# Side-chain swaps in a nanobody against ArdA

The target was the antirestriction protein ArdA from Listeria booriae, possibly a single domain of it.

Target sequence: MEQMQVYIVNLGKYNEGISQGAWFNLPVAYEVVAEKIGLNKQYEEYAIHDYEAPFKISEFNNLDFLNRIANQIEEKQGNPAIDYLDKFVEDGWYENFEDALDGIGAVHICENCSTMQDVAIEFVESQSYYSDMPSIISFNINYEAVAKQLADEGYYYVTGDGIVFQRFEG

Starting nanobody, a 117-residue VHH: EVQLVESGGGLVQPGGSLRLSCVGSGRTSRIAHMGWYRQAPGQEPEFLARIFRTGIIQYADSVKGRFTISRDLAKSTVYLQMDYLKPEDTAVYYCNAVLGWSLETAWGQGTQVTVSS

In silico complex, binder last:
């Protein structure tokens, strides 16, 4: 299972010119961090100086917040969109990663599609009236225009690796 | 970093079957999905099948009903069962894995499948 990782330093010692820090996989208990990097009543403060995560982590992010996000990621592993949430944020489908996590339940994979043209074809051919269309109409459907209109509605996301996600209005 | 090794290719008569295997190693927990592609000489690579971490499976129309993708999570292994093989199935078969969040792709070296009498 992919985990977020953070490099946490003892901030008080860092400000005194002493390097004391370590990498941790999230989620991680405060007590484990404190023991590893020497947090105590004299040196209570920590900072995040490096990370590996699907969103930007602030130097002063709260460990409880990061652990909550890590737990939410684990809870939502059952949706294939989980591995694409950072791309949804980058391209503006969600404002931030936590919003994407909150909204993931409305996101579904379009199993037979790799492009918006595929979506348009499936859309038209799934209509109950399609088999009854006169051939002069069915042979002249502008699938490119259908695809453009569907894409403009903003409920589809096409990944660079050929996956199509649909976000249902919630 | 993920490394993939394919096996199971070979020569088979039309109508026969083969099972390909793809063993992943390294940081396999980062894999979002694994899949199979093939490429015949002078052709563009063709998507065949993929299986997501969640167990969702996608097939290309050209192989649906004849090919079956499956996995063994404990062994980090993905399989492609290929039944009722035809001469047009002759190609080098590649396994791939797409890593979550980075979307970097790892490829195996390929395994030759030849369908010929």
């Amino acid at each position: 299972m992919e985990q977020m990782q953070v490099y946490i330093v003892n901030l008080g010692k860092y400000n005194e010119g002493i390097s004391q820090g370590a990498w941790f996989n999230l989620p991680v208990a405060y007590e484990v961090v404190a023991e590893k990097i020497g947090l105590n009543k004299q040196y209570e403060e920590y900072a995040i100086h490096d990370y590996e995560a699907p969103f930007k982590i602030s130097e002063f992010n709260n460990l409880d917040f990061l652990n909550r996000i890590a737990n939410q990621i684990e809870e939502k592993q059952g949706n294939p969109a989980i591995d694409y949430l950072d791309k949804f944020v980058e391209d503006g489908w969600y404002e931030n990663f936590e919003d994407a996590l909150d909204g993931i339940g409305a996101v579904h994979i379009c199993e037979n599609c790799s492009t918006m043209q595929d979506v348009a074809i499936e859309f038209v051919e799934s209509q109950s009236y399609y088999s009854d269309m006169p051939s002069i109409i069915s042979f002249n459907i502008n699938y490119e225009a259908v695809a453009k209109q569907l894409a403009d509605e903003g409920y589809y996301y096409v990944t660079g690796d050929g996956i199509v996600f649909q976000r249902f209005e919630g | 970093e993920v490394q993939l090794v394919e096996s199971g290719g070979g020569l088979v008569q039309p109508g026969g079957s083969l099972r390909l295997s793809c063993v992943g190693s390294g940081r396999t927990s980062r894999i979002a999905h694994m899949g199979w592609y093939r490429q015949a000489p002078g052709q563009e690579p063709e998507f065949l099948a993929r299986i997501f971490r969640t167990g969702i499976i996608q097939y290309a129309d050209s192989v649906k009903g004849r090919f079956t993708i499956s996995r063994d999570l404990a062994k980090s292994t993905v399989y492609l069962q290929m039944d009722y093989l035809k001469p047009e199935d002759t190609a080098v078969y590649y396994c791939n894995a797409v890593l979550g969040w980075s979307l970097e792709t790892a490829w195996g070296q390929g395994t030759q499948v030849t369908v010929s009498s």

The site on ArdA combined a hydrophobic patch (P80, I109 and I163), a second nonpolar surface around M4 and P54, and acidic residues including E2, E52, D83 and D161. Residues are numbered sequentially along each chain, not by an antibody scheme. All structures and binding effects described here were computed rather than measured.

Each mutant was made from the baseline, the best design at that point, and was carried forward only if it improved on it.

## F52->W/W101->R

The F52->W/W101->R mutant looked like a large step backward in predicted binding. In the baseline, the binder's F52 in CDR2 covered the target's hydrophobic patch, while W101 in CDR3 lay against target E2, M4, P54, I73, D83 and D86. The mutant could not be placed reliably. Tryptophan may have crowded the patch, or arginine may have been a poor substitute for a broad ring.

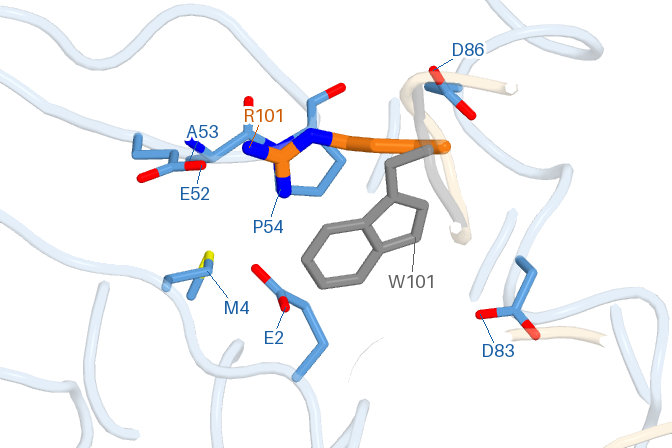
W101->R overlaid on the earlier pose, with the old side chain gray, the new one orange, and target residues including M4, P54 and D83 blue. These views use one predicted model apiece and draw its polar contacts as dashes; the text goes by what most predictions agree on, which may be fewer bonds.

## R50->Y

With R50->Y in place, the binder was predicted to hold the target far more loosely. R50 in CDR2 had rested on target I163, and no dependable binding mode emerged with tyrosine. A rigid ring perhaps fitted less easily than a flexible, positive side chain near target D161.

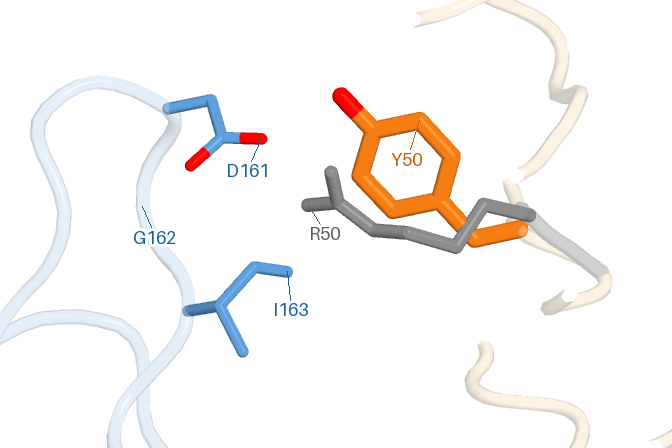
R50->Y overlaid on the earlier pose beside target D161, G162 and I163.

## G100->Y

The computed effect of G100->Y on affinity was strongly detrimental. G100 in CDR3 had only grazed target D83, and the mutant's position was uncertain. Glycine takes little room and permits unusual backbone angles, either of which may have helped seat the neighboring W101.

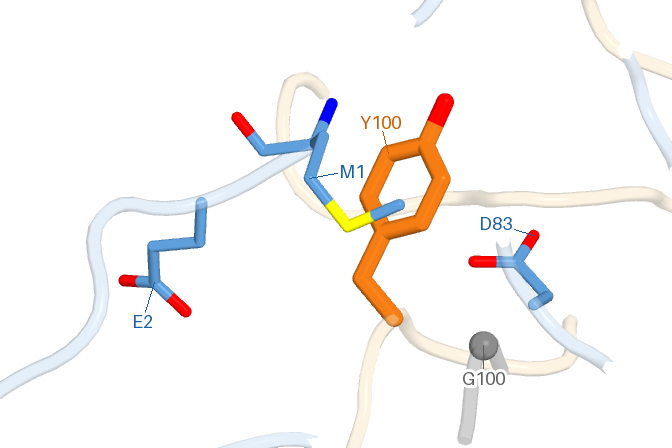
G100->Y with target M1, E2 and D83.

## T54->L

Against the target, the T54->L mutant was predicted to perform far worse than the baseline. T54 in CDR2 had sat against target G78, and the leucine version found no convincing fit. Packing against glycine brings a side chain close to the target backbone, where leucine's shape may have been awkward.

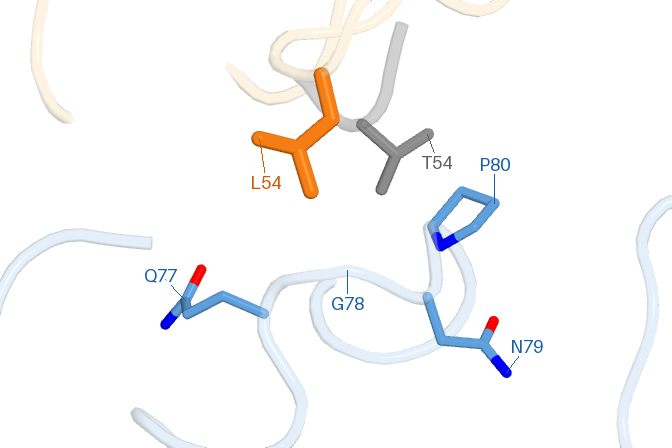
T54->L with target Q77, G78, N79 and P80.

## W101->M

The binder with W101->M fell far short of the baseline in modelled binding. Besides its broad packing, W101 had hydrogen-bonded to the backbone of target I82 and D83. No reliable complex emerged with methionine, which is nonpolar but lacks tryptophan's flat ring and NH donor. This single swap suggested that hydrophobicity alone was insufficient.

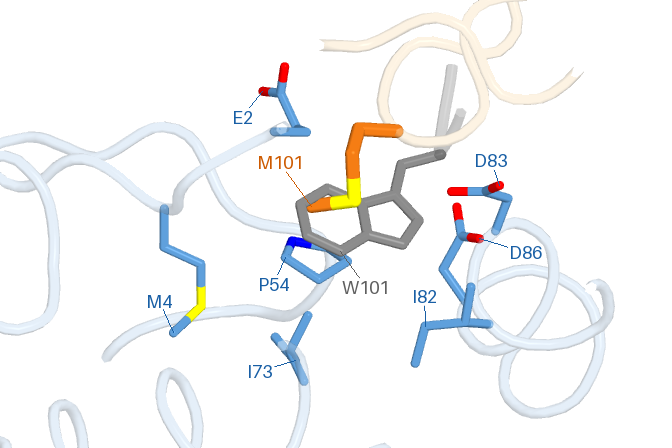
W101->M overlaid on the earlier pose among target M4, P54, I73, I82 and D83.

## H33->G/W101->Y

For H33->G/W101->Y, predicted binding was far weaker than the baseline's. H33 in CDR1 had hydrogen-bonded to target Y84 and D161. Glycine removed that side chain, while tyrosine offered a smaller ring at binder position 101. The mutant had no trustworthy placement, and the loss could not be assigned to either swap.

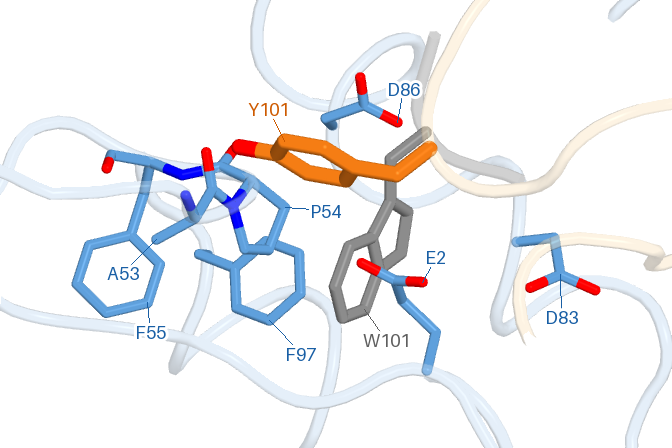
W101->Y overlaid on the earlier pose near target E2, P54, D83 and D86.

## R53->N/T54->A

The R53->N/T54->A mutant looked like an improvement in predicted binding. In CDR2, R53 had made a hydrogen bond to target Q77 and a salt bridge to D83, whereas N53 only brushed target M1. A54 kept the contact with target G78. Elsewhere, binder S29 gained a backbone-to-backbone hydrogen bond with target M1, and W101 lost its packing against target D86.

A compact alanine may have let the loop settle well enough to offset the lost salt bridge, although neither swap was tested alone. Both entered the baseline.

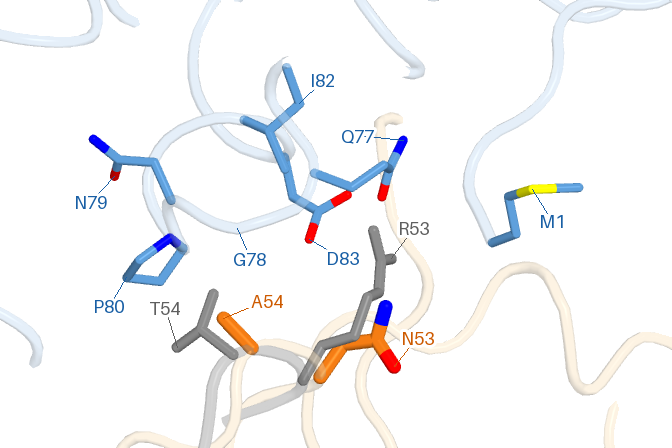
R53->N/T54->A with target M1, Q77, G78 and D83.

## R30->K/R50->L

Once R30->K/R50->L was introduced, the binder was expected to bind much more loosely. R30 in CDR1 had formed salt bridges with target E2 and E52. R50, in this baseline, touched target I163 and hydrogen-bonded to the D161 backbone. The mutant gave no credible arrangement. Lysine kept its charge with less reach, and leucine could not donate a side-chain hydrogen bond, so either might have contributed.

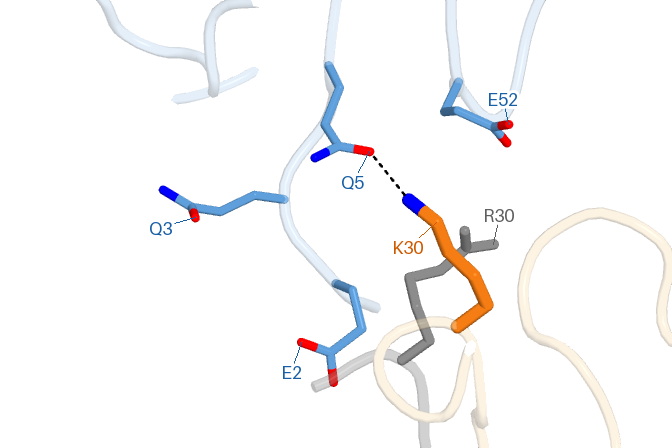
R30->K with target E2, Q3, Q5 and E52.

## I56->L

The predicted effect of I56->L on affinity was beneficial. This CDR2 side chain went from touching target P80 and I109 to touching I109 and E111, and binder N53 settled against target M1. Leucine has the same size as isoleucine but branches farther from the backbone, so the gain probably reflected shape. L56 was carried forward.

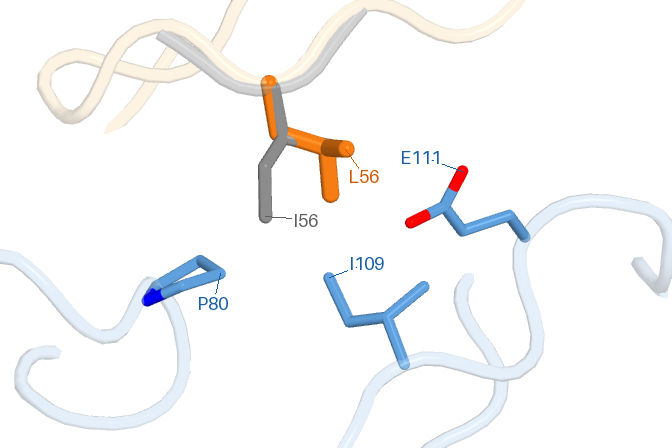
I56->L with target P80, I109 and E111.

## R27->D/W101->F

The R27->D/W101->F mutant performed far worse than the baseline in the binding prediction. R27 in CDR1 had formed a salt bridge with target E52, but D27 made no lasting contact, plausibly because like charges repel. F101 lay against target M1, E52, A53 and P54, without tryptophan's hydrogen bonds. The whole binder shifted, and its S29 and N53 lost their contacts with target M1. Either swap could have driven the movement.

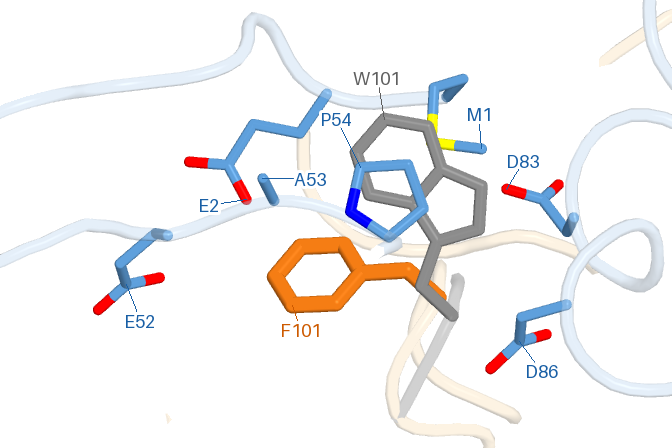
W101->F with target M1, E52, A53, P54 and D83.

## F52->G

The binder with F52->G was predicted to underperform the baseline by a wide margin. Glycine removed the ring that had covered target P80, I109 and I163, and no well-defined complex remained. Burial of this patch was probably important, though added loop flexibility may also have hurt.

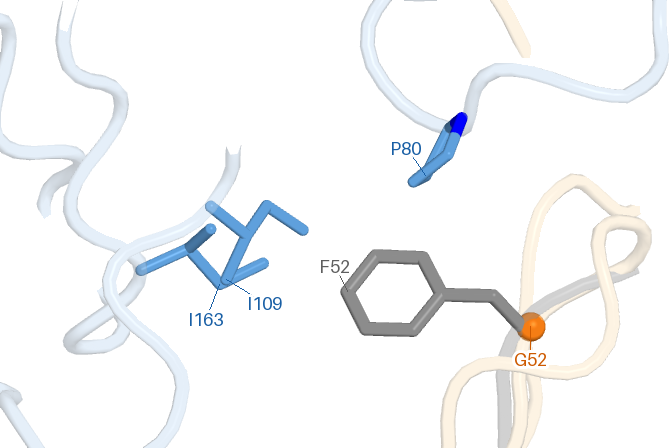
F52->G overlaid on the earlier pose against target P80, I109 and I163.

## R30->I/H33->N

With R30->I/H33->N, computed binding was much weaker than the baseline's. R30 had paired with target E2, while H33 hydrogen-bonded to target Y84 and leaned on I163. The mutant's orientation was unresolved. Losing the charge, the ring or both may have loosened CDR1.

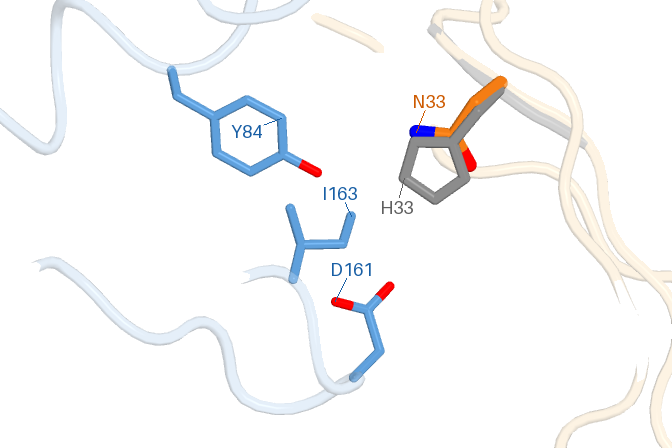
H33->N overlaid on the earlier pose near target Y84, D161 and I163.

## R50->T

The R50->T mutant looked like a major setback for predicted affinity. It could not be positioned with confidence, and threonine was probably too short to reach the target's D161 backbone and I163 as arginine had. Together with the tyrosine and leucine mutants, this pointed to a need for a long, flexible hydrogen-bond donor.

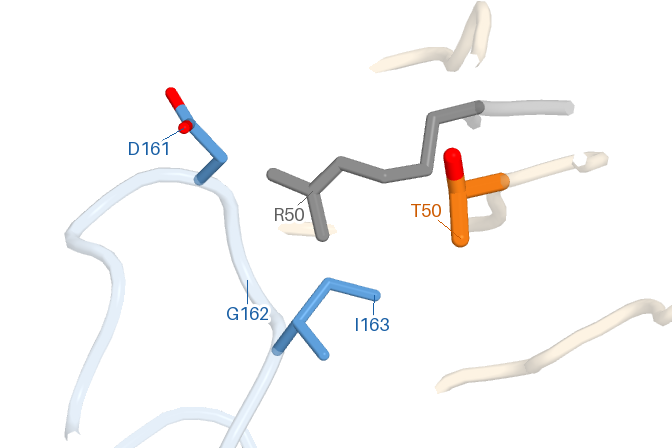
R50->T with target D161, G162 and I163.

## N53->R/L99->W

With N53->R/L99->W in place, the binder was predicted to grip the target more tightly. The restored R53 traded contact with target M1 for its original hydrogen bond to Q77 and salt bridge to D83. In CDR3, L99 had scarcely reached target E2, and W99 made no persistent contact.

Binder R27 gained a salt bridge with target E2, and L103 gained packing against target D83. W101 picked up target A53 but left E2 and I73, while S29 lost its bond to target M1. The recovered arginine contacts offered a plausible explanation, but an indirect contribution from W99 could not be excluded. Both swaps were kept.

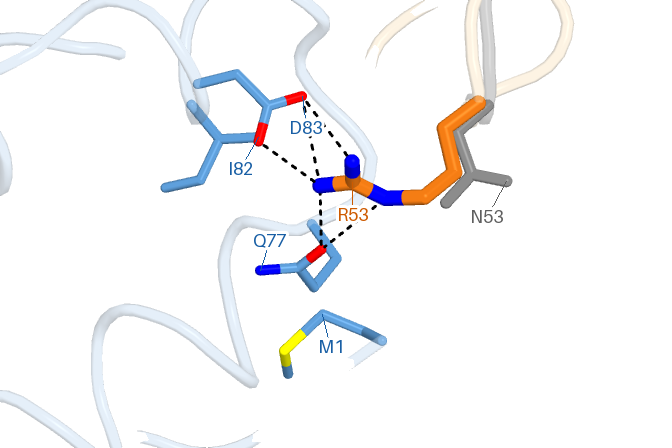
N53->R with target M1, Q77, I82 and D83.

## S29->K/A54->I

No appreciable effect on affinity was predicted for S29->K/A54->I. In CDR1, K29 remained at the fringe near target E2, while I54 touched target P80 as well as G78. Binder R30 gained a hydrogen bond to target Q77 and W101 added target Q3 and I73, but R27 lost its salt bridge to target E2. These changes may have cancelled, and the baseline stayed.

Isoleucine's tolerance in this setting suggested that size alone did not explain the earlier T54->L result.

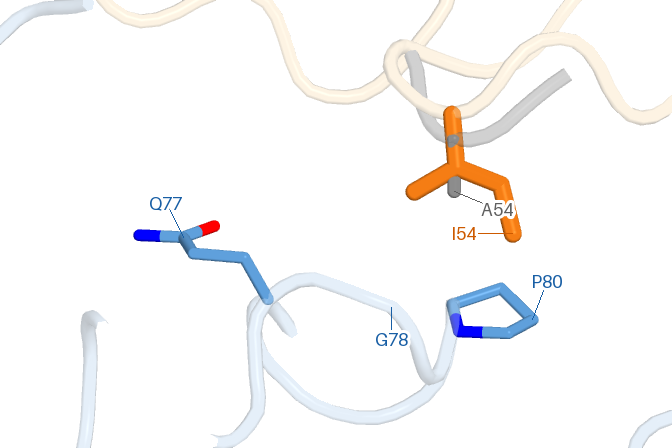
A54->I with target Q77, G78 and P80.

## S29->N/Q58->R

Against the target, S29->N/Q58->R was predicted to fare far worse than the baseline. N29, replacing a marginal serine, packed against target E2 and bonded to its backbone. In CDR2, Q58's hydrogen bond to the target E111 backbone gave way to packing and a salt bridge between R58 and E111. Binder H33 and V98 gained contacts with target D161, but L56 lost target I109 and E111. The new interactions apparently did not repay the lost packing and backbone bond.

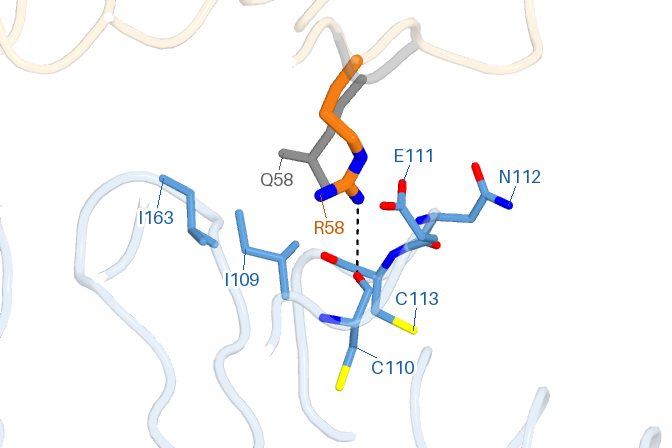
Q58->R with target I109, E111 and N112.

## F52->L

The binder with F52->L underperformed the baseline in modelled binding. Leucine kept contact with target P80 but not I109 or I163, suggesting that spanning the patch required phenylalanine's flat ring. Binder H33 switched its hydrogen bond from target Y84 to D161, framework K64 lost its bond to target N112, and L103 came away from target D83. The swap was not kept.

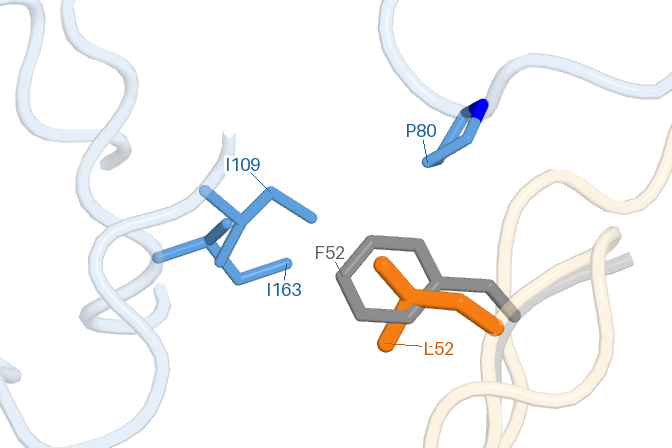
F52->L with target P80, I109 and I163.

## What ArdA wanted from a binder

The best design came from the N53->R/L99->W mutant. It differed from the start by T54->A/I56->L/L99->W and was predicted to bind far better, with a confidently modelled interface.

Final sequence: EVQLVESGGGLVQPGGSLRLSCVGSGRTSRIAHMGWYRQAPGQEPEFLARIFRAGLIQYADSVKGRFTISRDLAKSTVYLQMDYLKPEDTAVYYCNAVWGWSLETAWGQGTQVTVSS

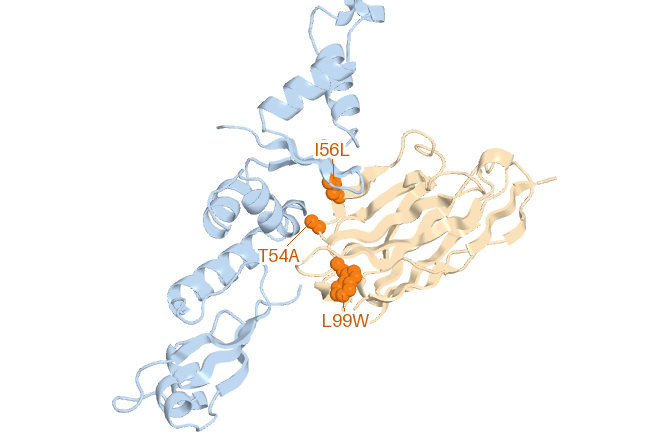
The final complex, with the target pale blue, the binder pale orange, and side chains that differ from the start as orange spheres.

The predictions favored closely fitted nonpolar groups. Binder F52 spanned target P80, I109 and I163, with L56 beside it and A54 against target G78. In CDR3, W101 lay on target M4, E52, A53 and P54, and L103 on target D83, Y84 and K87.

Around these, the favored design placed positive charges and hydrogen-bonding groups. Binder R27 and R53 paired with target E2 and D83, R50 and Q58 reached the target backbone at D161 and E111, and H33 bonded to target Y84. The evidence for R50 came partly from single swaps, whereas the others were changed only in pairs.

The predictions argued against replacing binder R50, F52 or W101, putting a bulky ring at G100 and, less certainly, facing the acidic surface with a negative charge. They also gave no reason to add a salt bridge at the expense of existing hydrophobic packing.